Redesigning a minibinder against Alistipes thioredoxin

A tryptophan on a surface loop is the landmark of this site on thioredoxin from Alistipes. Its broad indole ring shares the site with a phenylalanine, a pair of cysteines and several acidic side chains. The binder is a helical miniprotein of 63 residues.

Target sequence: MKRLLLLTVAAAFVACGQKPAGNSVDSIRSSDGVEVLSFHAKKRCPTCIAIENLTREVVEADFAAQLADSSLVFRVVNISEEEALADKYEVTWSSLLVIRHRKGAERVTDLTESAFANARTNPEKFKAELRAAIRKQLDR

Starting binder sequence: SKEEIRELADKIVQYLDYYAYKRGRSGNHKKTFNKMSDEELEIQLEQLIKVYNREKRKEKKKQ

Co-folded model of the target and the binder:
């Protein structure tokens, strides 16, 4: 991310100073959009696996169009391999975040507590809450 | 033992939330901790200890 002019319009210097060139079609074409991050520790528990699988299910079933045009990106992150990313979002252990990127600004919704409460015991409630959180971030 | 693991994890999450508060941030470790089973805490413990040690080193450098 460029520092100085980064706060201005993406068109100022194409997509908020990120380099879209050289990226595959599945990467975000601009910095704007919604990013769903499922973080896990090196050692995985059944609940963090369930969170990842249910989240993948929701994004692929209910947000296929947004995945296709890259307005929504789903990433599974091993904290031990991406410590800088985890530190940026103050992630210490298994977490689920839904992040809206708009003009360099970020709006973070942290679903971690809800995910641990519901992913294994009430998966339909978890999926409904996740679906709603993603829709809200997409609309705003 | 499982009790010892939960007690250790509880102390660590309290530490992390306290220092988040001192830095002007929201600390939510305790809320998530309360939703974890003993099995989940045991698996997460290695990661939690790693973060605890890193945070302690940061506080020592500020002194």
């Amino acid at each position: 991310m460029k520092r100085l002019l980064l706060l201005t319009v993406a068109a100022a210097f194409v997509a908020c100073g990120q380099k879209p060139a050289g990226n595959s079609v599945d990467s975000i074409r601009s910095s704007d959009g919604v990013e769903v991050l499922s973080f896990h520790a090196k050692k995985r528990c059944p609940t963090c696996i369930a969170i990842e699988n249910l989240t993948r299910e929701v994004v692929e079933a209910d947000f296929a169009a947004q995945l296709a045009d890259s307005s929504l990106v789903f990433r599974v992150v091993n904290i031990s391999e991406e410590e800088a990313l985890a530190d940026k979002y103050e992630v210490t252990w298994s977490s689920l975040l839904v992040i809206r990127h708009r003009k360099g600004a970020e709006r973070v919704t942290d679903l971690t507590e809800s995910a641990f409460a519901n992913a294994r015991t009430n998966p339909e409630k978890f999926k409904a809450e996740l679906r709603a959180a993603i829709r809200k971030q997409l609309d705003r | 033992s499982k009790e010892e693991i939960r007690e250790l994890a509880d102390k660590i999450v309290q530490y992390l939330d306290y220092y988040a508060y001192k830095r002007g941030r929201s600390g939510n470790h305790k809320k998530t901790f309360n939703k974890m089973s003993d099995e989940e805490l045991e698996i997460q413990l290695e990661q939690l200890i790693k973060v605890y040690n890193r945070e302690k080193r940061k506080e020592k450098k500020k002194q």

All structures and changes in binding described here are computed, and none has been checked by measurement.

In the starting model, binder residues V13, T32, M36, Q44, Q47 and L48 surround that tryptophan, W93. The binder's second helix lies against target E113, F116 and A117, while its third runs from target C45 and T47 to E83 and D87. Each variant is made from the current lead, which at first is the starting design.

1. In simulations of the complex, the variant with T to L at position 32 is predicted to bind less favorably than the current lead. In the second helix, T32 rests against target W93 and F116, and leucine also reaches T112. Binder K31 gains a salt bridge to target E113, but K35 loses touch with target F116 and E40 no longer nestles against target T47. The longer side chain may be displacing its neighbors, and threonine stays.

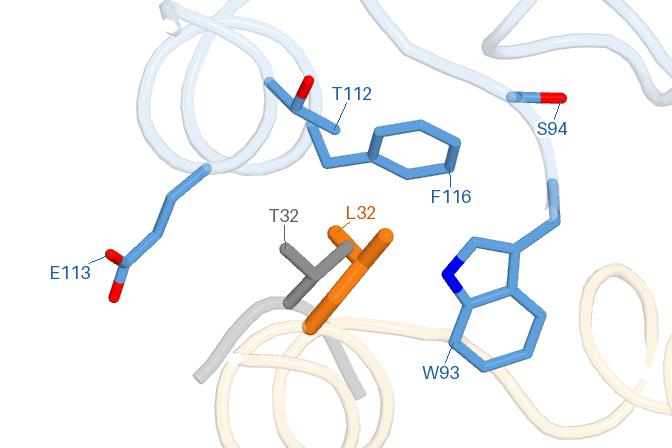
T to L at position 32 near target W93, T112, E113 and F116, with the old side chain in gray, the new one in orange and target residues in blue. The close-ups each come from a single predicted structure, whose polar contacts are dashed; the text follows the consensus of the predictions, so the two can differ.

2. For R to K at position 25 together with K to R at position 58, predicted binding is higher. Loop residue 25 still touches target E90 but gives up its salt bridge, and binder R23 forms one there instead. In the third helix, K58 has no lasting partner, whereas R58 pairs with target D87, an interaction well suited to arginine's broad guanidinium group. Binder N28 also gains a hydrogen bond to target D110, and L41 meets target W93. Neither replacement can be credited alone, and both enter the current lead.

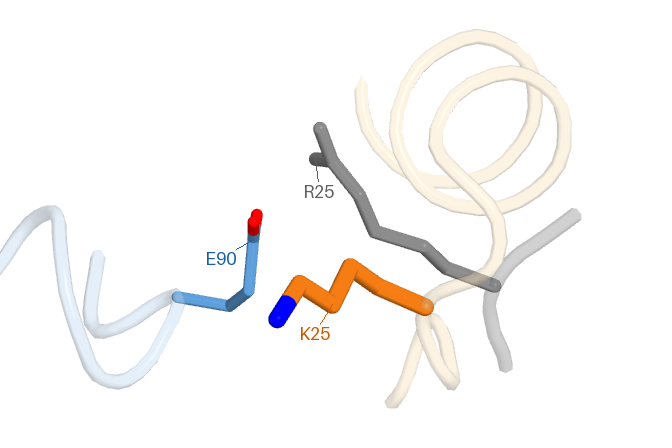
R to K at position 25, beside target E90.

3. The binder is modified by E to D at position 40, and its predicted affinity rises. Near the start of the third helix, either acid touches target C45 and F116 and hydrogen bonds to T47, but aspartate also bonds to the T47 backbone. The shorter side chain probably places its carboxylate better. Binder K35 gains a salt bridge to target E113, E39 meets target P46, and Q44 trades a hydrogen bond to target S94 for contact with C45. D40 is carried forward.

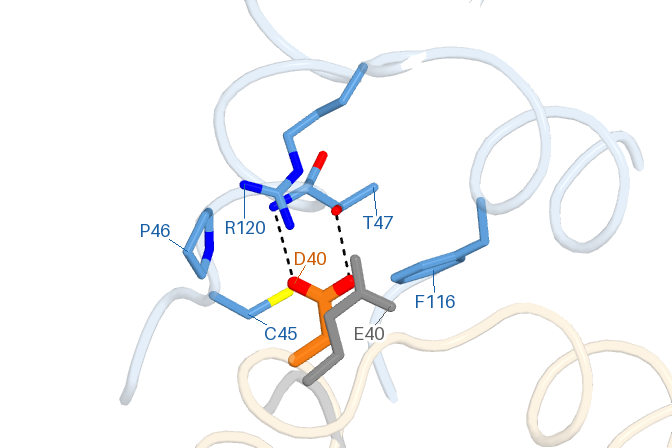
E to D at position 40, with target C45, P46, T47, F116 and R120.

4. The variant with R to G at position 23 and D to W at position 40 is modelled to bind far less favorably than the current lead. It cannot be placed reliably on the target, so its contacts are unknown. The replacements remove the arginine that pairs with target E90 and the carboxylate that bonds to T47. Glycine may also loosen the first helix, and tryptophan may be too bulky, but their effects cannot be separated. Neither is kept.

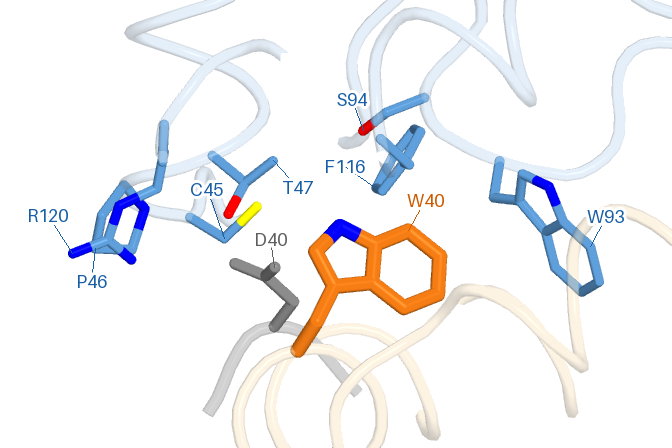
D to W at position 40, shown with target residues including C45, T47, W93 and F116.

5. For E to F at position 46, computed binding is steady. In the third helix, E46 forms a salt bridge with target K43, while phenylalanine finds no consistent partner. That bridge seems to contribute little, as is common for charge pairs exposed to water. The current lead keeps E46.

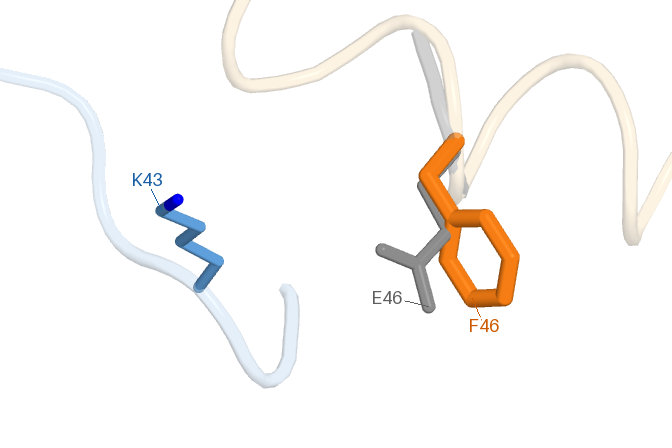
E to F at position 46, beside target K43.

6. With F to L at position 33, the binder's predicted affinity rises. Phenylalanine at this second-helix position only grazes target W93, whereas leucine settles against the ring. Binder I43 also gains contact with target R44. A closer fit to W93 is a plausible reason for the gain, and L33 joins the current lead.

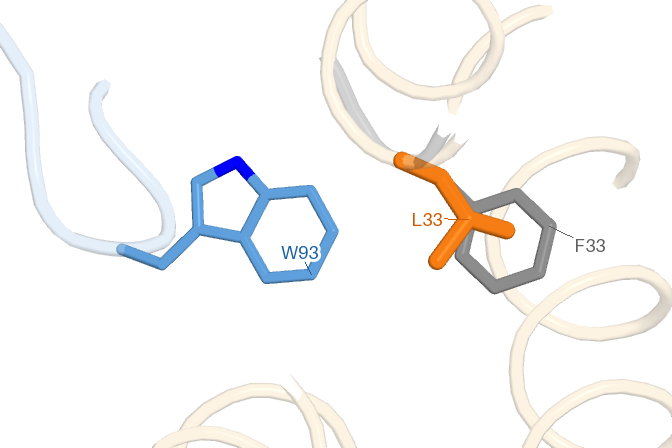
F to L at position 33, next to target W93.

7. In simulations, the variant with N to Q at position 28 and I to L at position 43 is predicted to bind about as favorably as the current lead. Loop residue 28 loses its hydrogen bond to target D110 and merely brushes E113. In the third helix, I43 lies along target K43, R44 and C45, while leucine retains only C45. Binder Q44 regains a hydrogen bond to target S94, and Q47 slips off target W93. These shifts may be minor or may offset one another, and the variant is set aside.

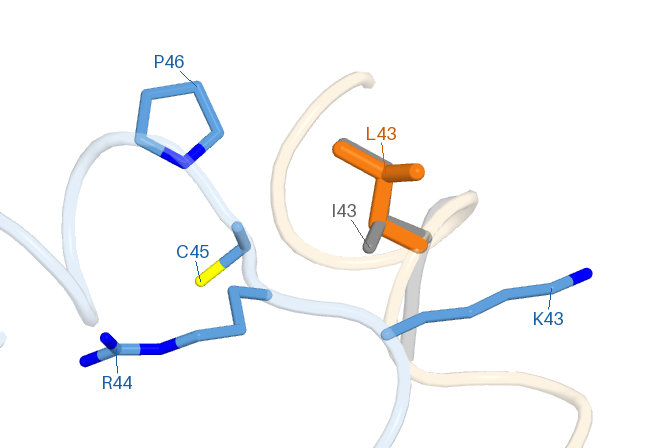
I to L at position 43, with target K43, R44, C45 and P46.

8. For L to M at position 33, predicted binding is essentially unchanged. Methionine is flexible and nonpolar, and it lies against target W93 as leucine does. Binder L41 picks up contact with W93, while I43 loses target R44. Either side chain appears adequate, and leucine remains.

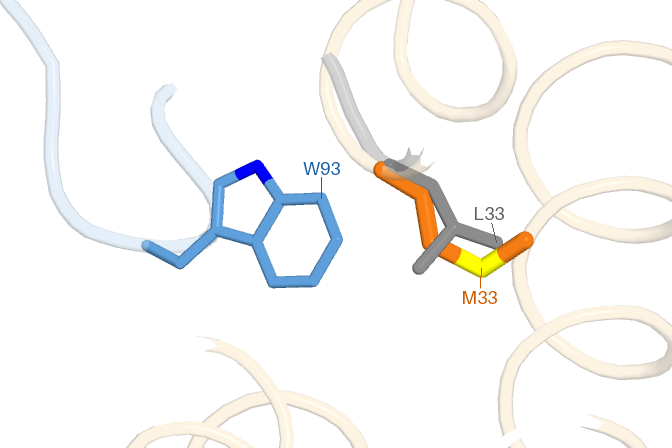
L to M at position 33, next to target W93.

9. The binder receives H to N at position 29 and Q to E at position 44, and its computed affinity rises. In the second helix, N29 preserves histidine's contact and hydrogen bond with target T92, and it hydrogen bonds to W93, which histidine simply touches. In the third helix, E44 lets go of target C48 but keeps C45, W93 and the bond to the S94 backbone, adding a bond to the S94 side chain. A carboxylate is well suited to accepting from both an amide and a hydroxyl. Binder Q47 also reaches target I79, and E55 no longer sits near the like charge of target D87. Better polar pairing may explain the gain, though neither replacement is tested alone. Both are carried forward.

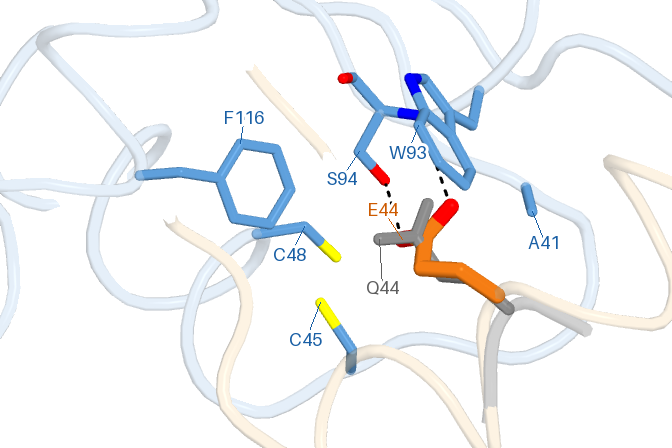
Q to E at position 44, among target residues including C45, C48, W93 and S94.

10. In the modelled complex, the variant with T to V at position 32 binds about as favorably as the current lead. Valine keeps target W93 and F116 and adds T112 and E113, while binder N28 hydrogen bonds to target D110. Valine has nearly the shape of threonine, which may be why it is tolerated where leucine is not. The added contacts bring no clear benefit, and T32 stays.

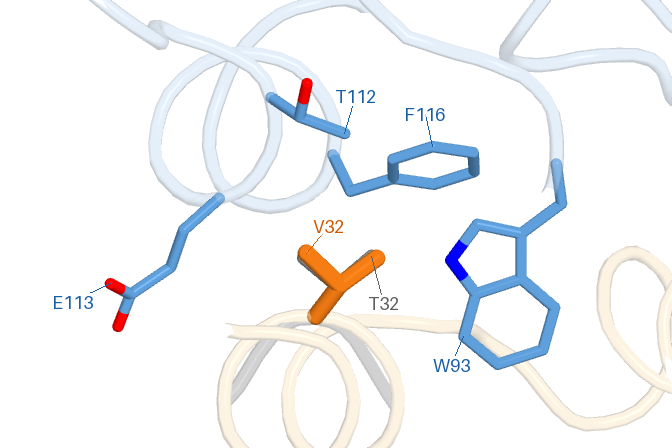
T to V at position 32, with target W93, T112, E113 and F116.

11. For L to M at position 33, now in a binder carrying N29 and E44, expected binding is steady. Methionine again takes leucine's place against target W93, and binder L41 again meets the ring. The agreement across both backgrounds suggests that these residues are interchangeable here. L33 is retained.

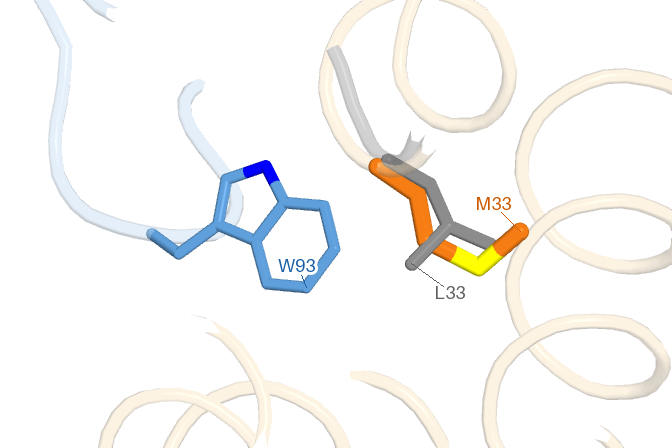
L to M at position 33, shown against target W93.

12. With L to Y at position 33, predicted affinity holds steady. Tyrosine maintains the contact with target W93. Binder L41 reaches W93 and N28 bonds to target D110, while Q47 loses target I79. Since tyrosine is accepted, ring size alone cannot explain why phenylalanine fares worse than leucine, and what matters may be whether the side chain actually meets W93. The current lead is unchanged.

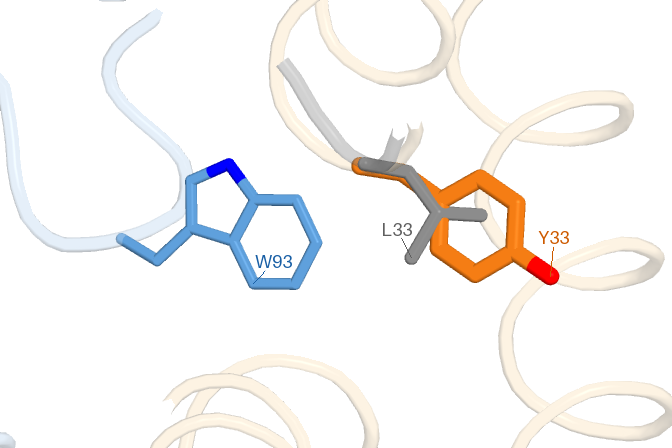
L to Y at position 33, next to target W93.

13. The variant with Q to K at position 14 and K to A at position 60 is expected to bind about as favorably as the current lead. These positions, in the first and third helices, make no lasting contact with the target before or after replacement, which fits the outcome. Neither is adopted.

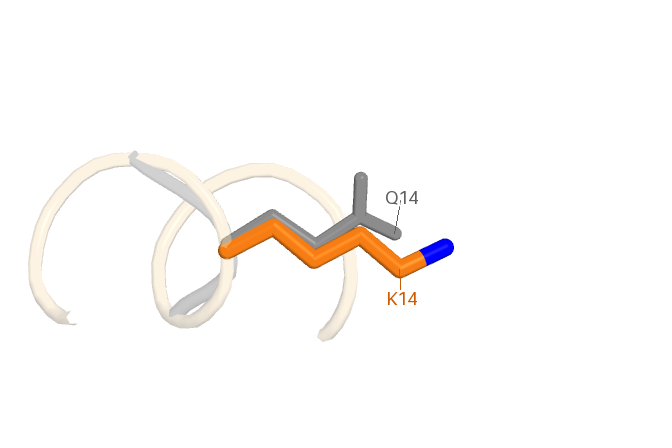
Q to K at position 14, with no target residue near enough to draw.

14. For K to R at position 25, computed binding stays level. Restoring arginine adds a salt bridge to the existing contact with target E90, to no evident advantage. This hints that the gain in variant 2 owes more to R58, although the binder has changed since then. K25 stays.

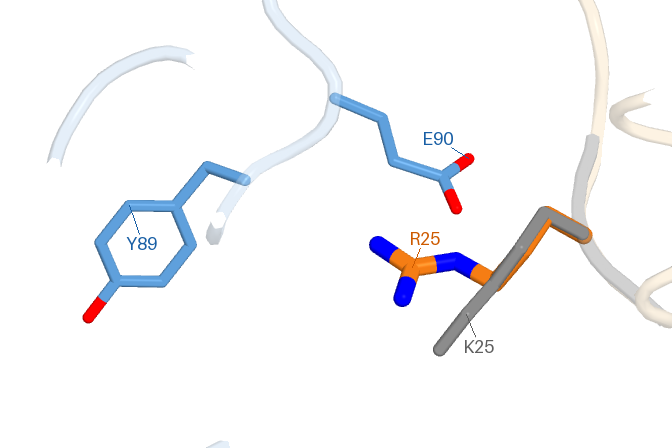
K to R at position 25, with target Y89 and E90.

15. The binder is modified by N to D at position 29 and D to P at position 40, and its predicted affinity falls sharply. No trustworthy arrangement of the complex emerges. In the current lead, N29 bonds to target T92 and W93, while D40 bonds to target T47 and by now also pairs with R120. Proline cannot stand in for that carboxylate, and aspartate at position 29 exchanges a hydrogen bond donor for a negative charge. Either or both could be responsible, and both are dropped.

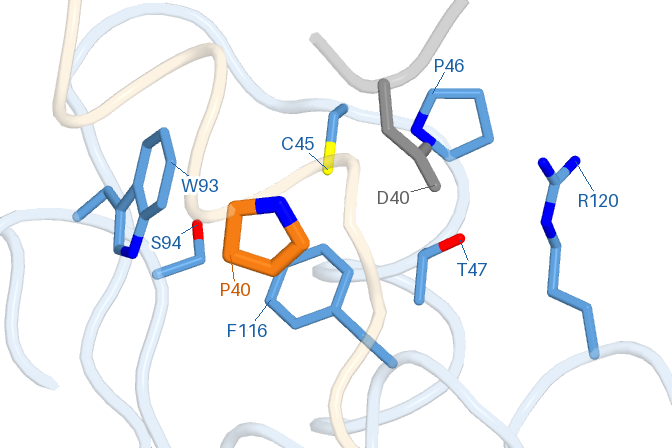
D to P at position 40, laid onto the earlier design's pose, with target residues including C45, T47, F116 and R120.

16. In simulations, the variant with T to V at position 32 and V to S at position 51 is predicted to bind about as well as the current lead. V32 again adds target T112 and E113. In the third helix, S51 keeps valine's contact with target T92 and bonds to its backbone, while binder Q47 loses its own bond to that backbone, perhaps an even exchange. Binder L16, N28 and R54 gain contacts with target T92, D110 and E83, respectively. Neither replacement is carried forward.

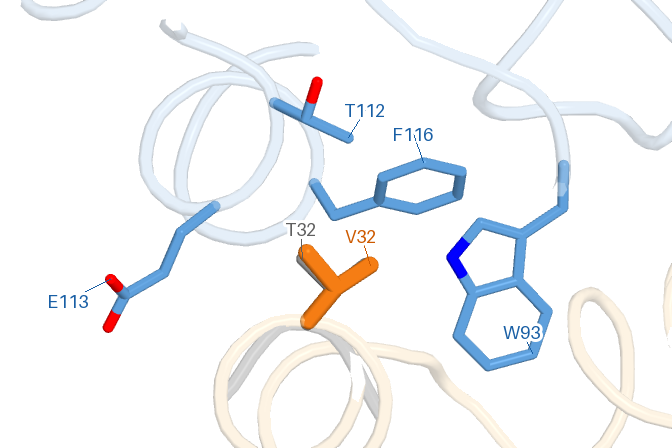
T to V at position 32, beside target W93, T112, E113 and F116.

17. For K to Y at position 31, predicted binding is steady. Both side chains lean on target E113 from the second helix, so a positive charge seems unnecessary for this contact. The current lead keeps K31.

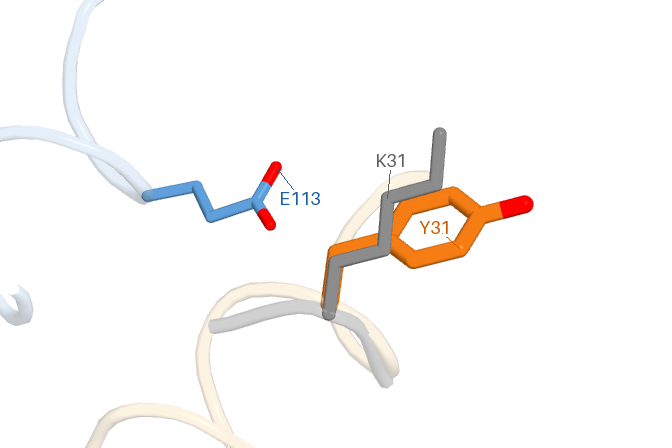
K to Y at position 31, beside target E113.

18. With T to G at position 32 and R to P at position 58, modelled affinity drops steeply. Glycine loses target W93 and only skims E113 and F116, while proline gives up the salt bridge to target D87. Binder V13 also leaves W93, R23 loses its bridge to target E90, and N29 loses its bond to target T92. New hydrogen bonds from binder S26 and G27 to E90 do not compensate. Both glycine and proline tend to destabilize helices, so either may cause this wider rearrangement. The variant is discarded.

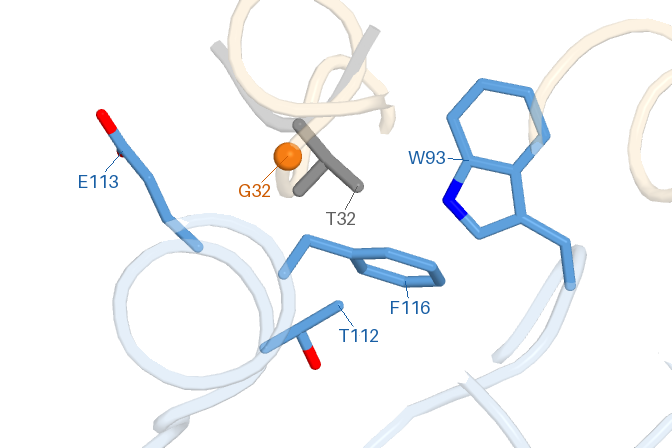
T to G at position 32, with target W93, T112, E113 and F116.

19. The variant with T to V at position 32 and S to T at position 37 is computed to bind about as favorably as the current lead. Valine once more adds target T112 and E113, and binder N28 bonds to target D110. In the loop before the third helix, S37 hydrogen bonds to target R120, which threonine scarcely reaches. Because V32 alone is neutral, that bond appears dispensable. Neither replacement is kept.

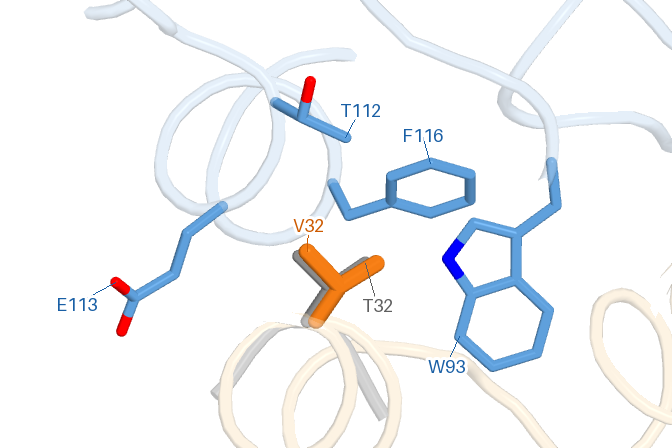
T to V at position 32, near target W93, T112, E113 and F116.

The best design overall is variant 9. It carries R to K at position 25, H to N at position 29, F to L at position 33, E to D at position 40, Q to E at position 44 and K to R at position 58. Its interface is modelled with confidence, and it is predicted to bind far better than the starting design.

Final binder sequence: SKEEIRELADKIVQYLDYYAYKRGKSGNNKKTLNKMSDEDLEIELEQLIKVYNREKRREKKKQ

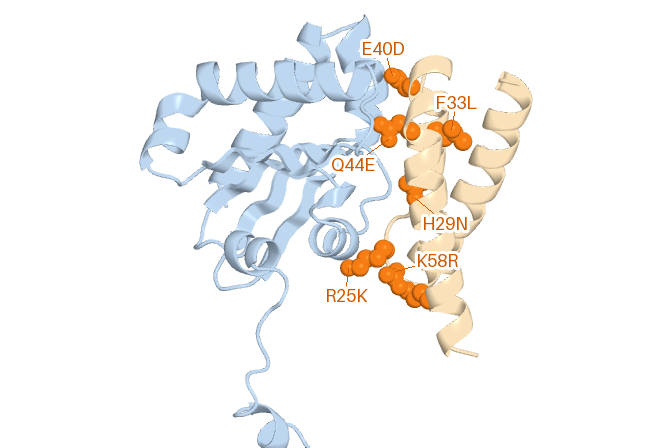
The whole final complex, with the target in pale blue, the binder in pale orange and the side chains that differ from the start as orange spheres.

The predictions favor a binder that encloses target W93 in largely nonpolar side chains, here V13, T32, L33, M36 and L48, with T32 and M36 also covering target F116. Position 32 suits a compact, beta-branched residue, threonine or valine, while position 33 accepts leucine, methionine or tyrosine.

Around this core, they favor well-placed polar groups: aspartate at position 40 for target T47 and, taken as a pair, asparagine at 29 for target T92 and W93 and glutamate at 44 for target S94. Basic binder residues face the target's acids, with K50 at E83, R54 and R58 at D87, and R23 at E90. Binder positions 25, 31, 37 and 46 tolerate the replacements tried, so an extra contact need not improve predicted binding.

The predictions disfavor leucine at position 32 and phenylalanine at 33. The largest predicted losses come from paired replacements that remove D40 or put glycine or proline into a helix at the interface, so both moves are best avoided, even though their separate costs are unknown.